Editing a nanobody against a DUF7508 protein

The target is a bacterial DUF7508 domain-containing protein, with the sequence: MQLRLTRPWRDLNEAEVSRLPGQLGVYELADEDGQVIYVGYAGGKSLFGLRSAVQGHIGSTRAARFRYEVNSQYMSRYHELLMLHARDDGDIPELNRATHSRRPSPVG

The starting nanobody, numbered sequentially rather than by an antibody scheme, was: DVQLVESGGGSVQAGGSLRLSCAASGRTFRIVVLAWFRQAPGKEREFVVAILWLTGYTSYADSVKGRFTISVDNAKDTVYLQMNSLKPEDTAVYYCAAEPPPFGGGGDFDYWGLGTQVTVSS

The predicted pose of the binder on its target:
């Protein structure tokens, strides 16, 4: 797998979110300036997968864009992305810090 | 901050129909997923159906597919559950529940109604 997500950024709105697959995976949110502000996942308890996980952010944060990856190994990928951001930017993304990821990233 | 009130429960003979309503109030723009659950006496609460509030995607439990239909009236902030071809095993208290925007991966229903009783007699 590539280190970063490879799909194009999409505007965070109902039209683009409606095109999301209802599958498990990971996603990133970026602000207007292209800064990644959140890494999230759609886990096995999710009834609508990425659709509901990303939709829930419309209008609730500074997030302007999203991108995603369908991935049944979403927890490992989620932690990998957090570790990449910590390595590259010196910390995990702003909203991940604010919501206090409850566990340190498990070594995967 | 979101309040959910179920109505429309009652008694019906097997083969009959009922329509449940779940009226949402308060900060209803925070609802992402709305779902119906049910619980029969002595049993665990079980999933019945869910709808993705803005886009209308649905997910049904196998036991109710083809018999139950969920719908949303956004103008009234109300979700309906049309229950047809009812069977005695559908007897339960029916709860509506709402999932707010997720910061943890989804599947966490934070808001629950008090329930409405459905009784299906033979």
């Amino acid at each position: 797998m590539q280190l970063r997500l490879t799909r194009p950024w999409r505007d965070l709105n109902e039209a683009e979110v409606s095109r999301l697959p209802g599958q498990l995976g990971v996603y990133e949110l970026a602000d207007e300036d292209g800064q990644v502000i959140y890494v999230g996942y759609a886990g096995g308890k999710s009834l609508f997968g990425l659709r509901s996980a990303v939709q829930g952010h419309i209008g609730s944060t500074r997030a302007a864009r999203f991108r995603y990856e369908v991935n049944s190994q979403y927890m490992s990928r989620y932690h990998e992305l957090l570790m990449l951001h910590a390595r590259d930017d010196g910390d995990i993304p702003e909203l991940n810090r604010a919501t206090h990821s409850r566990r340190p990233s498990p070594v995967g | 901050d979101v309040q959910l009130v179920e109505s429309g429960g009652g008694s019906v003979q097997a083969g009959g129909s009922l329509r449940l309503s779940c009226a949402a109030s308060g900060r209803t723009f925070r609802i992402v997923v709305l779902a119906w659950f049910r619980q029969a006496p002595g049993k665990e609460r079980e999933f019945v159906v869910a709808i993705l509030w803005l886009t209308g995607y649905t997910s049904y439990a196998d036991s109710v597919k083809g018999r139950f239909t969920i719908s949303v009236d956004n103008a009234k902030d109300t979700v309906y559950l049309q229950m047809n071809s009812l069977k005695p095993e559908d007897t339960a208290v029916y709860y509506c529940a709402a999932e707010p925007p997720p910061f943890g991966g989804g599947g966490d229903f934070d808001y629950w109604g008090l329930g409405t009783q459905v009784t299906v007699s033979s």

All structures and binding outcomes here are computed predictions, untested by experiment.

Round 1. The binder received Y57R and T58Y in CDR2 and P102S in CDR3. Y57 had hydrogen-bonded to the backbone of target S18 and lain against F48 and R51, while T58 grazed target F48 and P102 rested on target A53. Predicted binding was stronger, and this became the parent sequence. R57 kept the tyrosine's contacts despite nearing the positive target R51, Y58 remained peripheral, and S102 brushed target H57. Binder L54 also reached target I58, but no single edit could be credited.

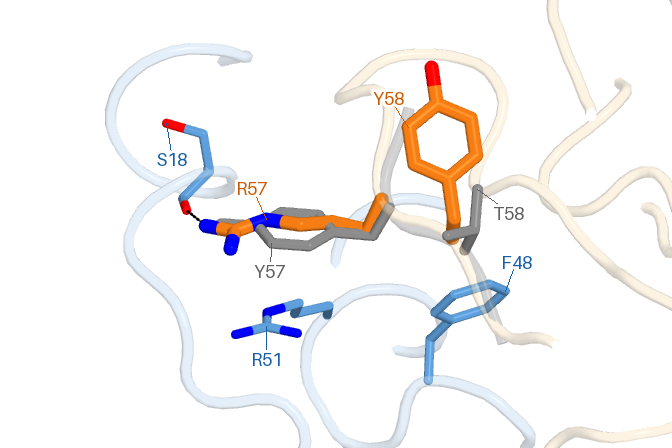
Y57R and T58Y near target S18, F48 and R51, with old side chains in gray, new ones in orange and target residues in blue. Here and below, any dashes link polar atoms that lie close in one sampled model; a bond that most other predictions lack is treated as absent in the text.

Round 2. F103Y added a hydroxyl to a CDR3 ring that touched target Y38, H57 and T99, at a position whose backbone hydrogen-bonded to Y38. The design ranked about the same, so the parent stood. Y103 kept only the packing against target Y38, suggesting that the other contacts contributed little.

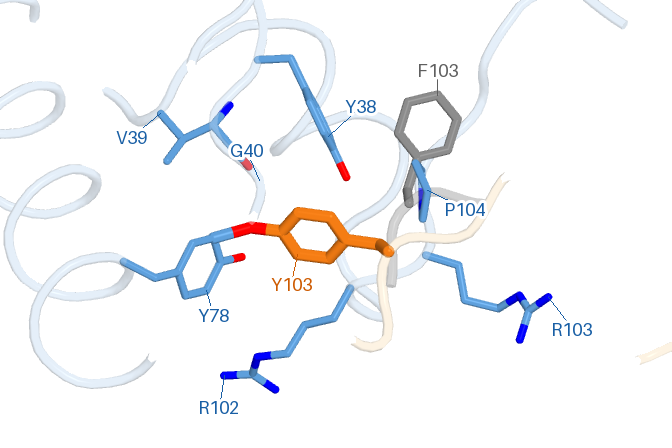
F103Y with surrounding target residues, including Y38 and Y78.

Round 3. R57Y and Y58T restored two starting residues, alongside G106F in CDR3. R57 had contacted target S18, F48 and R51, Y58 had skimmed F48, and G106 had brushed target K45 and S46. The variant was predicted to bind more weakly and was dropped. Y57 retained those partners without the charge repulsion, and F106 leaned on target K45. These contacts did not explain the loss.

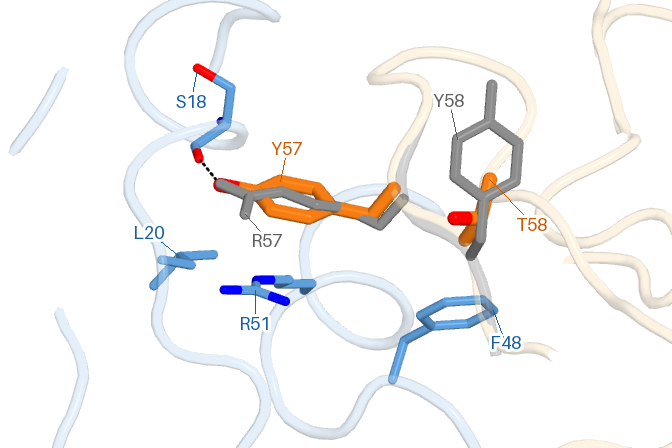
R57Y and Y58T beside target S18, F48 and R51.

Round 4. F103M put a flexible hydrophobic chain in place of the ring lying against target Y38, H57 and T99. Predicted binding was essentially unchanged, and F103 stayed. Methionine lost target H57 but kept the other contacts, including the backbone hydrogen bond, so an aromatic ring seemed unnecessary.

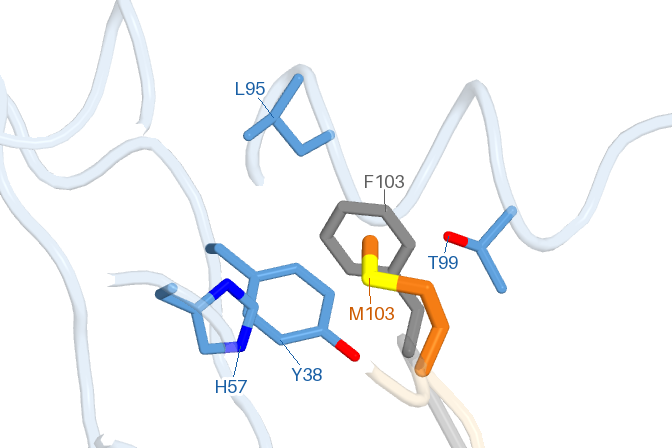
F103M among target Y38, H57, L95 and T99.

Round 5. F103A cut the same side chain, with the same target neighbors, down to a methyl group. The design ranked level with the parent, which was retained. A103 touched only target T99. Position 103 apparently supplied little of the predicted binding in this parent, however well connected it looked.

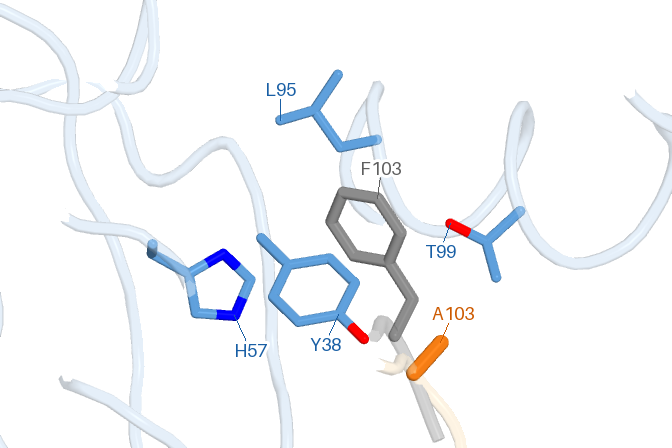
F103A with target Y38, H57, L95 and T99.

Round 6. L54F and Y58V in CDR2 came with G105A in CDR3. L54 had touched target E14, Q55 and I58, Y58 had grazed target F48, and G105 had formed a backbone-to-backbone hydrogen bond with target G43. The combination ranked lower and was set aside. F54 lost target I58, while the other contacts persisted. A rigid ring may have fitted less well than leucine, though either companion edit could have been responsible.

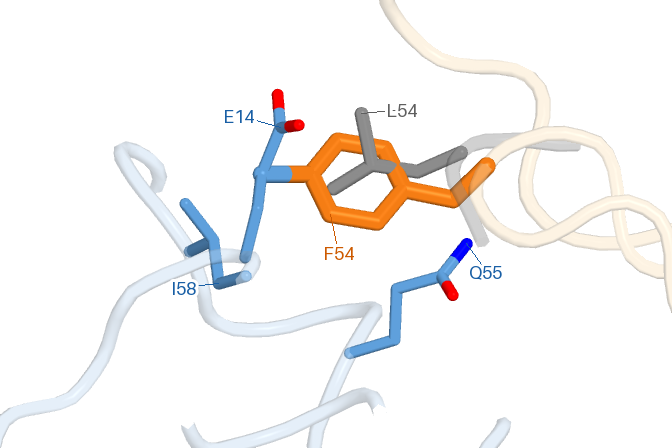
L54F near target E14, Q55 and I58.

Round 7. The edits were W53R and R57F in CDR2 and P101F in CDR3. W53 had only skimmed target Q55, R57 had contacted target S18, F48 and R51, and P101 had rested on target G56. This design was predicted to bind more tightly and became the parent sequence. R53 stayed peripheral, F57 packed against the same three residues without the hydrogen bond or charge repulsion, and F101 spread across target G56, H57 and S60. Binder F103 gained target T61, while V32 lost target G56 and L54 lost target I58. Broader packing and relief of repulsion were both plausible contributors.

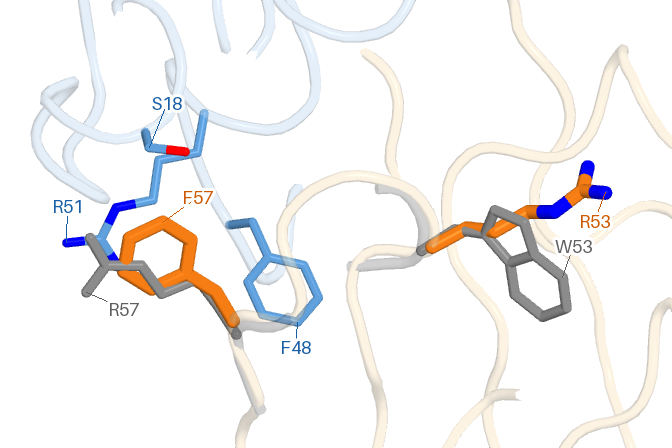
R57F and W53R with target S18, F48 and R51.

Round 8. V33I in CDR1 was combined with F57W and F103V. V33 and F57 had both pressed on target F48, with F57 also touching S18 and R51, and F103 had met target Y38, H57, T61 and T99. Predicted binding was much weaker, and the edits were discarded. I33 and W57 still reached target F48, and W57 hydrogen-bonded to the S18 backbone. V103 kept only packing on target Y38, and binder D108 lost a salt bridge to target K45. Since alanine had earlier been tolerated at 103, crowding around F48 was another possible cause.

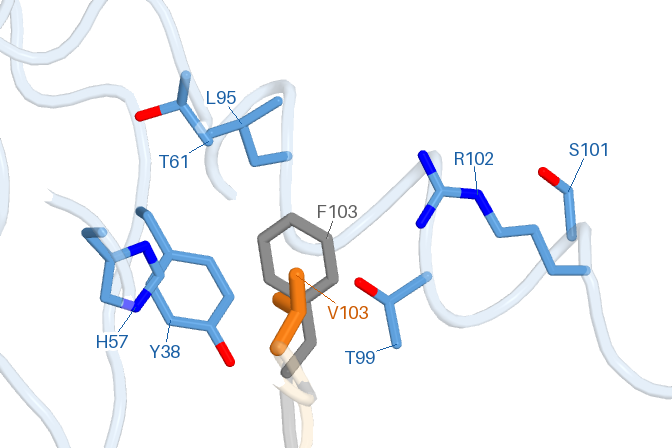
F103V amid target residues including Y38, H57, T61 and T99.

Round 9. L54K introduced a positive charge where leucine had lain against target E14 and Q55. The variant ranked lower, so leucine stayed. K54 kept both contacts and hydrogen-bonded to the backbone of target I58, while binder T55 gained a backbone hydrogen bond to target Q55. No salt bridge to E14 appeared, and the new bonds perhaps failed to repay the cost of stripping water from lysine.

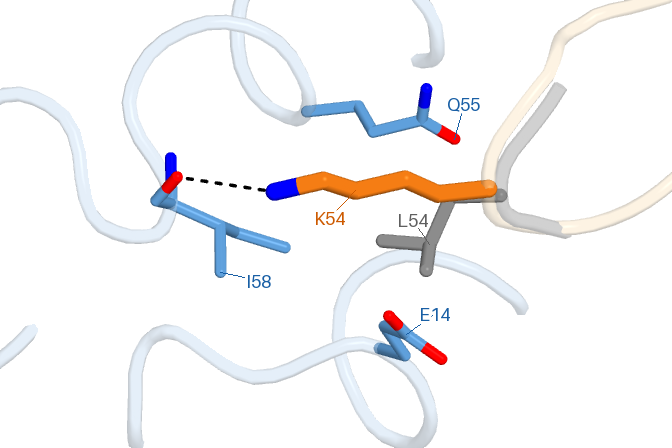
L54K beside target E14, Q55 and I58.

Round 10. A50S and L54Y in CDR2 accompanied G104S in CDR3. A50 had sat against target F48, L54 against target E14 and Q55, and G104 lightly against target Y41. The design ranked far lower and was abandoned. It had no reliably modelled pose, so its contacts were unknown. A hydroxyl against F48, extra bulk at 54 or a less flexible CDR3 could each have hurt.

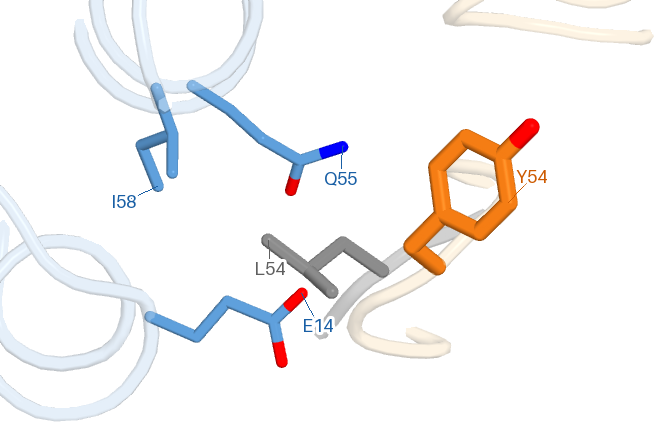
L54Y with target E14, Q55 and I58.

Round 11. I51L rearranged the branching of a CDR2 side chain that scarcely reached target F48. Predicted binding held steady, and the parent was unchanged. Leucine made the same marginal contact, as might be expected for a conservative swap at the edge of the interface.

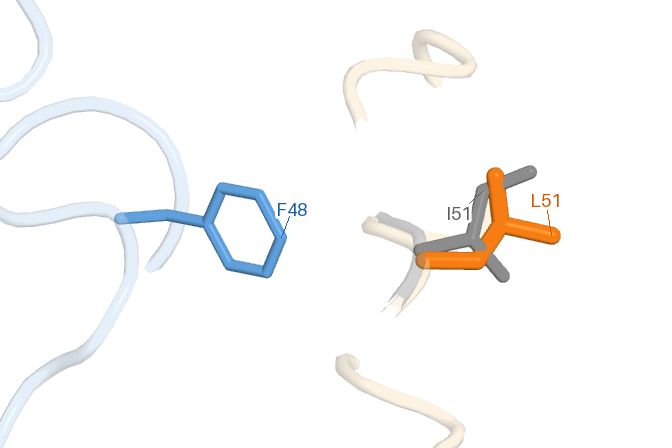
I51L near target F48.

Round 12. T55N changed a CDR2 threonine that rested on target S18 and hydrogen-bonded to target Q55. The variant was predicted to bind more weakly and was not kept. Asparagine hydrogen-bonded to both residues but lost the packing on S18. Threonine's compact, partly nonpolar shape was probably worth more than the extra bond.

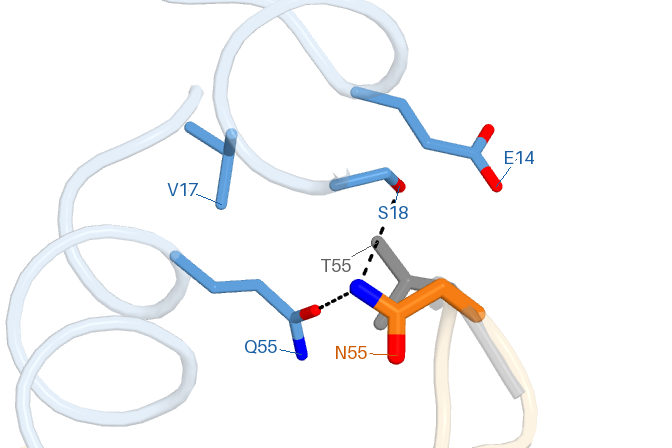
T55N among target E14, V17, S18 and Q55.

Round 13. V32Q, I51M and G106W altered all three CDRs. V32 had packed against target S52, while I51 and G106 had brushed target F48 and K45, respectively. Predicted binding was far weaker, and the parent stood. Q32 and M51 kept their contacts, and W106 lay on target Y41 and S105. Binder L54, T55 and G104 gained contacts, but F101 lost target S60, F103 lost target T61, and the D108 salt bridge to target K45 broke. The tryptophan may have displaced CDR3, although it was not tested alone.

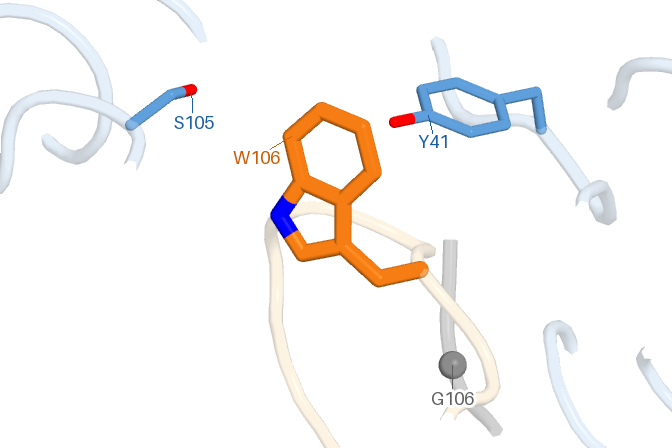
G106W beside target Y41 and S105.

Round 14. L52G and T55Y in CDR2 were joined by F101L. L52 had nestled against target F48, R51 and S52, T55 had engaged target S18 and Q55, and F101 had covered target G56, H57 and S60. The design ranked much lower and was dropped. No dependable pose emerged. Removing the leucine side chain plausibly left a cavity, but the other edits also disturbed contact sites.

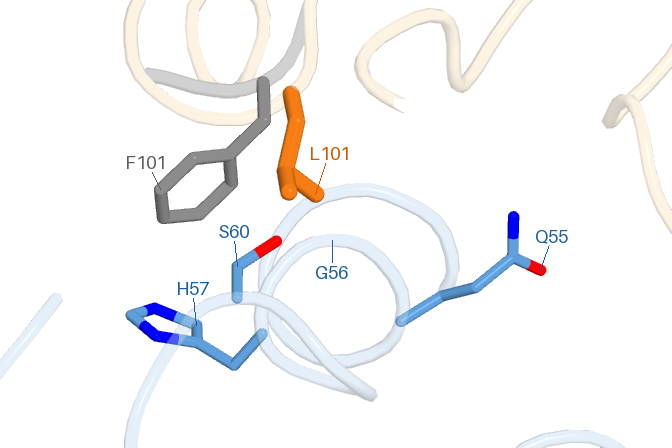
F101L, laid onto the parent's pose, with target Q55, G56, H57 and S60.

Round 15. L52G was paired with V32F and F103P. V32 had touched target S52, L52 had touched target F48, R51 and S52, and F103 had packed around target Y38 with a backbone hydrogen bond to it. The variant was predicted to bind far more weakly and was discarded. Its placement was again uncertain. L52G was the edit shared with the previous round, though bulk at 32 or proline's backbone restrictions could also have mattered.

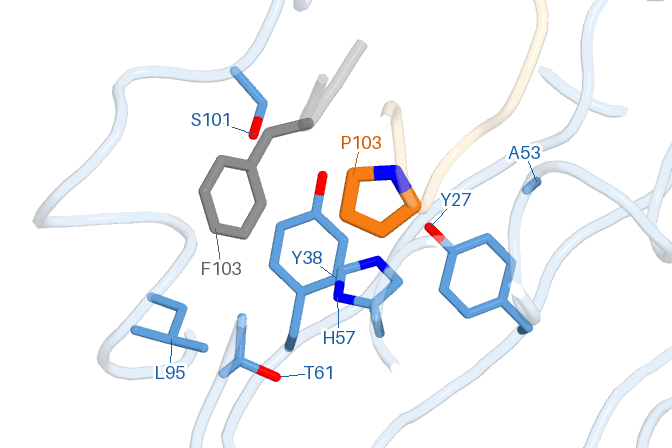
F103P, overlaid on the parent's pose, near target Y38, H57, T61 and L95.

Round 16. V33A, L52A and F57V shrank three binder side chains that all bore on target F48, with the latter two also touching R51. Predicted binding was much weaker, leaving the parent in place. The complex could not be modelled with confidence. The likeliest reading was that too much hydrophobic cover had been removed from F48 at once.

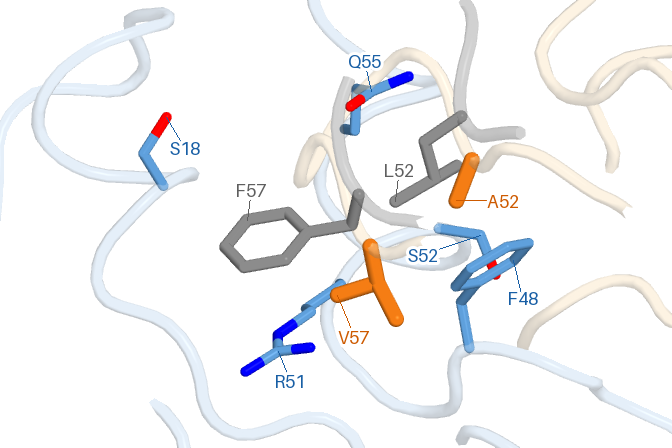
L52A and F57V, placed on the parent's pose, with target S18, F48, R51, S52 and Q55.

Round 17. F101P restored the starting proline where phenylalanine had spanned target G56, H57 and S60. The design ranked lower, so F101 remained. Proline touched only target G56, binder F103 lost target T61, and D108 lost its salt bridge to target K45. This single reversal supported a role for F101 in the round 7 gain, probably through both direct packing and positioning of CDR3.

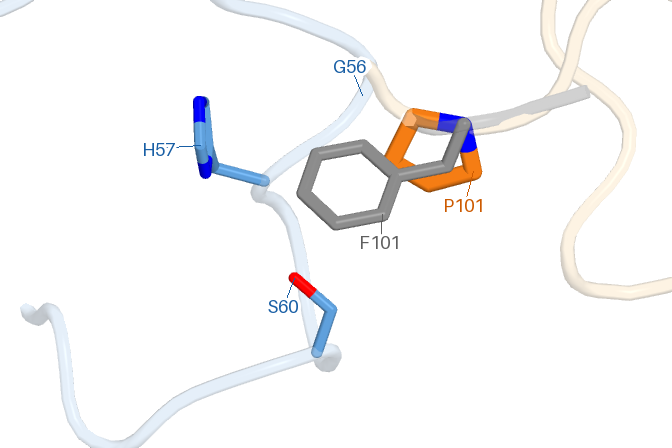
F101P beside target G56, H57 and S60.

Round 18. I51Y placed an aromatic residue where isoleucine had only grazed target F48. The variant was predicted to bind more tightly and became the parent sequence. Y51 itself still made little contact, but binder R53 gained a backbone hydrogen bond to target Q55, and F103 reached target L95. The benefit appeared indirect, perhaps through a small adjustment of the loops.

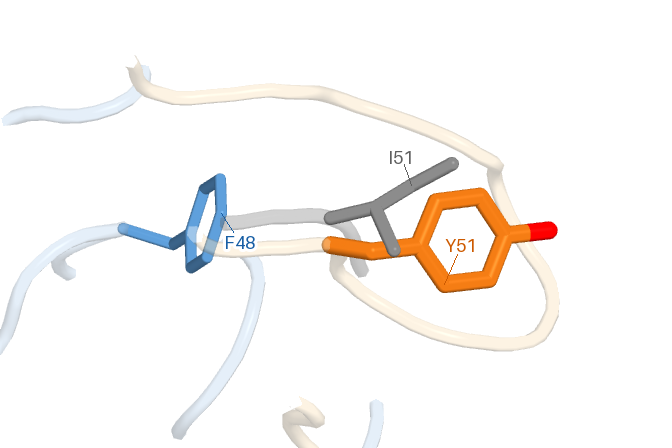
I51Y near target F48.

The round 18 design was the best overall, ranking far above the start with a confidently predicted interface. It carried I51Y, W53R, Y57F, T58Y, P101F and P102S, giving the sequence: DVQLVESGGGSVQAGGSLRLSCAASGRTFRIVVLAWFRQAPGKEREFVVAYLRLTGFYSYADSVKGRFTISVDNAKDTVYLQMNSLKPEDTAVYYCAAEPFSFGGGGDFDYWGLGTQVTVSS

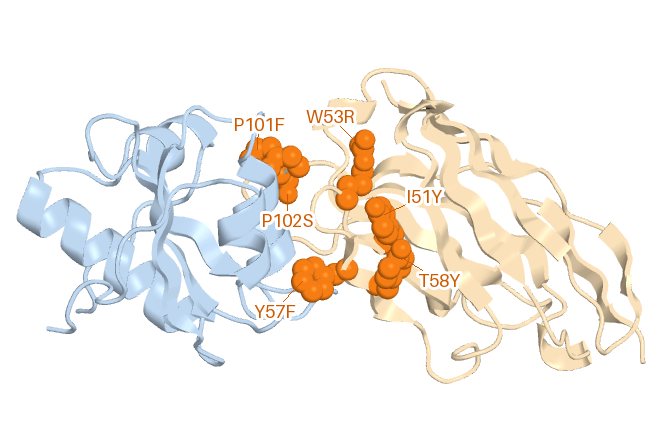
The final complex, with the target in pale blue, the binder in pale orange and side chains that differ from the start as orange spheres.

For this target, the predictions favor hydrophobic cover around F48, supplied by binder V33, A50, L52 and F57 with S59 alongside, while binder F47 and F109 pack against target L47. They favor an aromatic ring at binder 101 over target G56, H57, S60 and T61, leucine at 54 beside target E14 and Q55, and threonine at 55 against target S18 and Q55. Tyrosine is preferred at 51, apparently for indirect reasons. The backbone bond from binder G105 to target G43 and the salt bridge from D108 to target K45 also seem worth preserving, while 103 tolerated several side chains when edited alone in an earlier parent.

The predictions argue against lysine at 54, asparagine at 55 and proline at 101. Less firmly, because those edits came in groups, they discourage shrinking L52 and its neighbors around target F48 or putting large rings at 54 or 106. Extra hydrogen bonds alone were a poor guide to stronger predicted binding.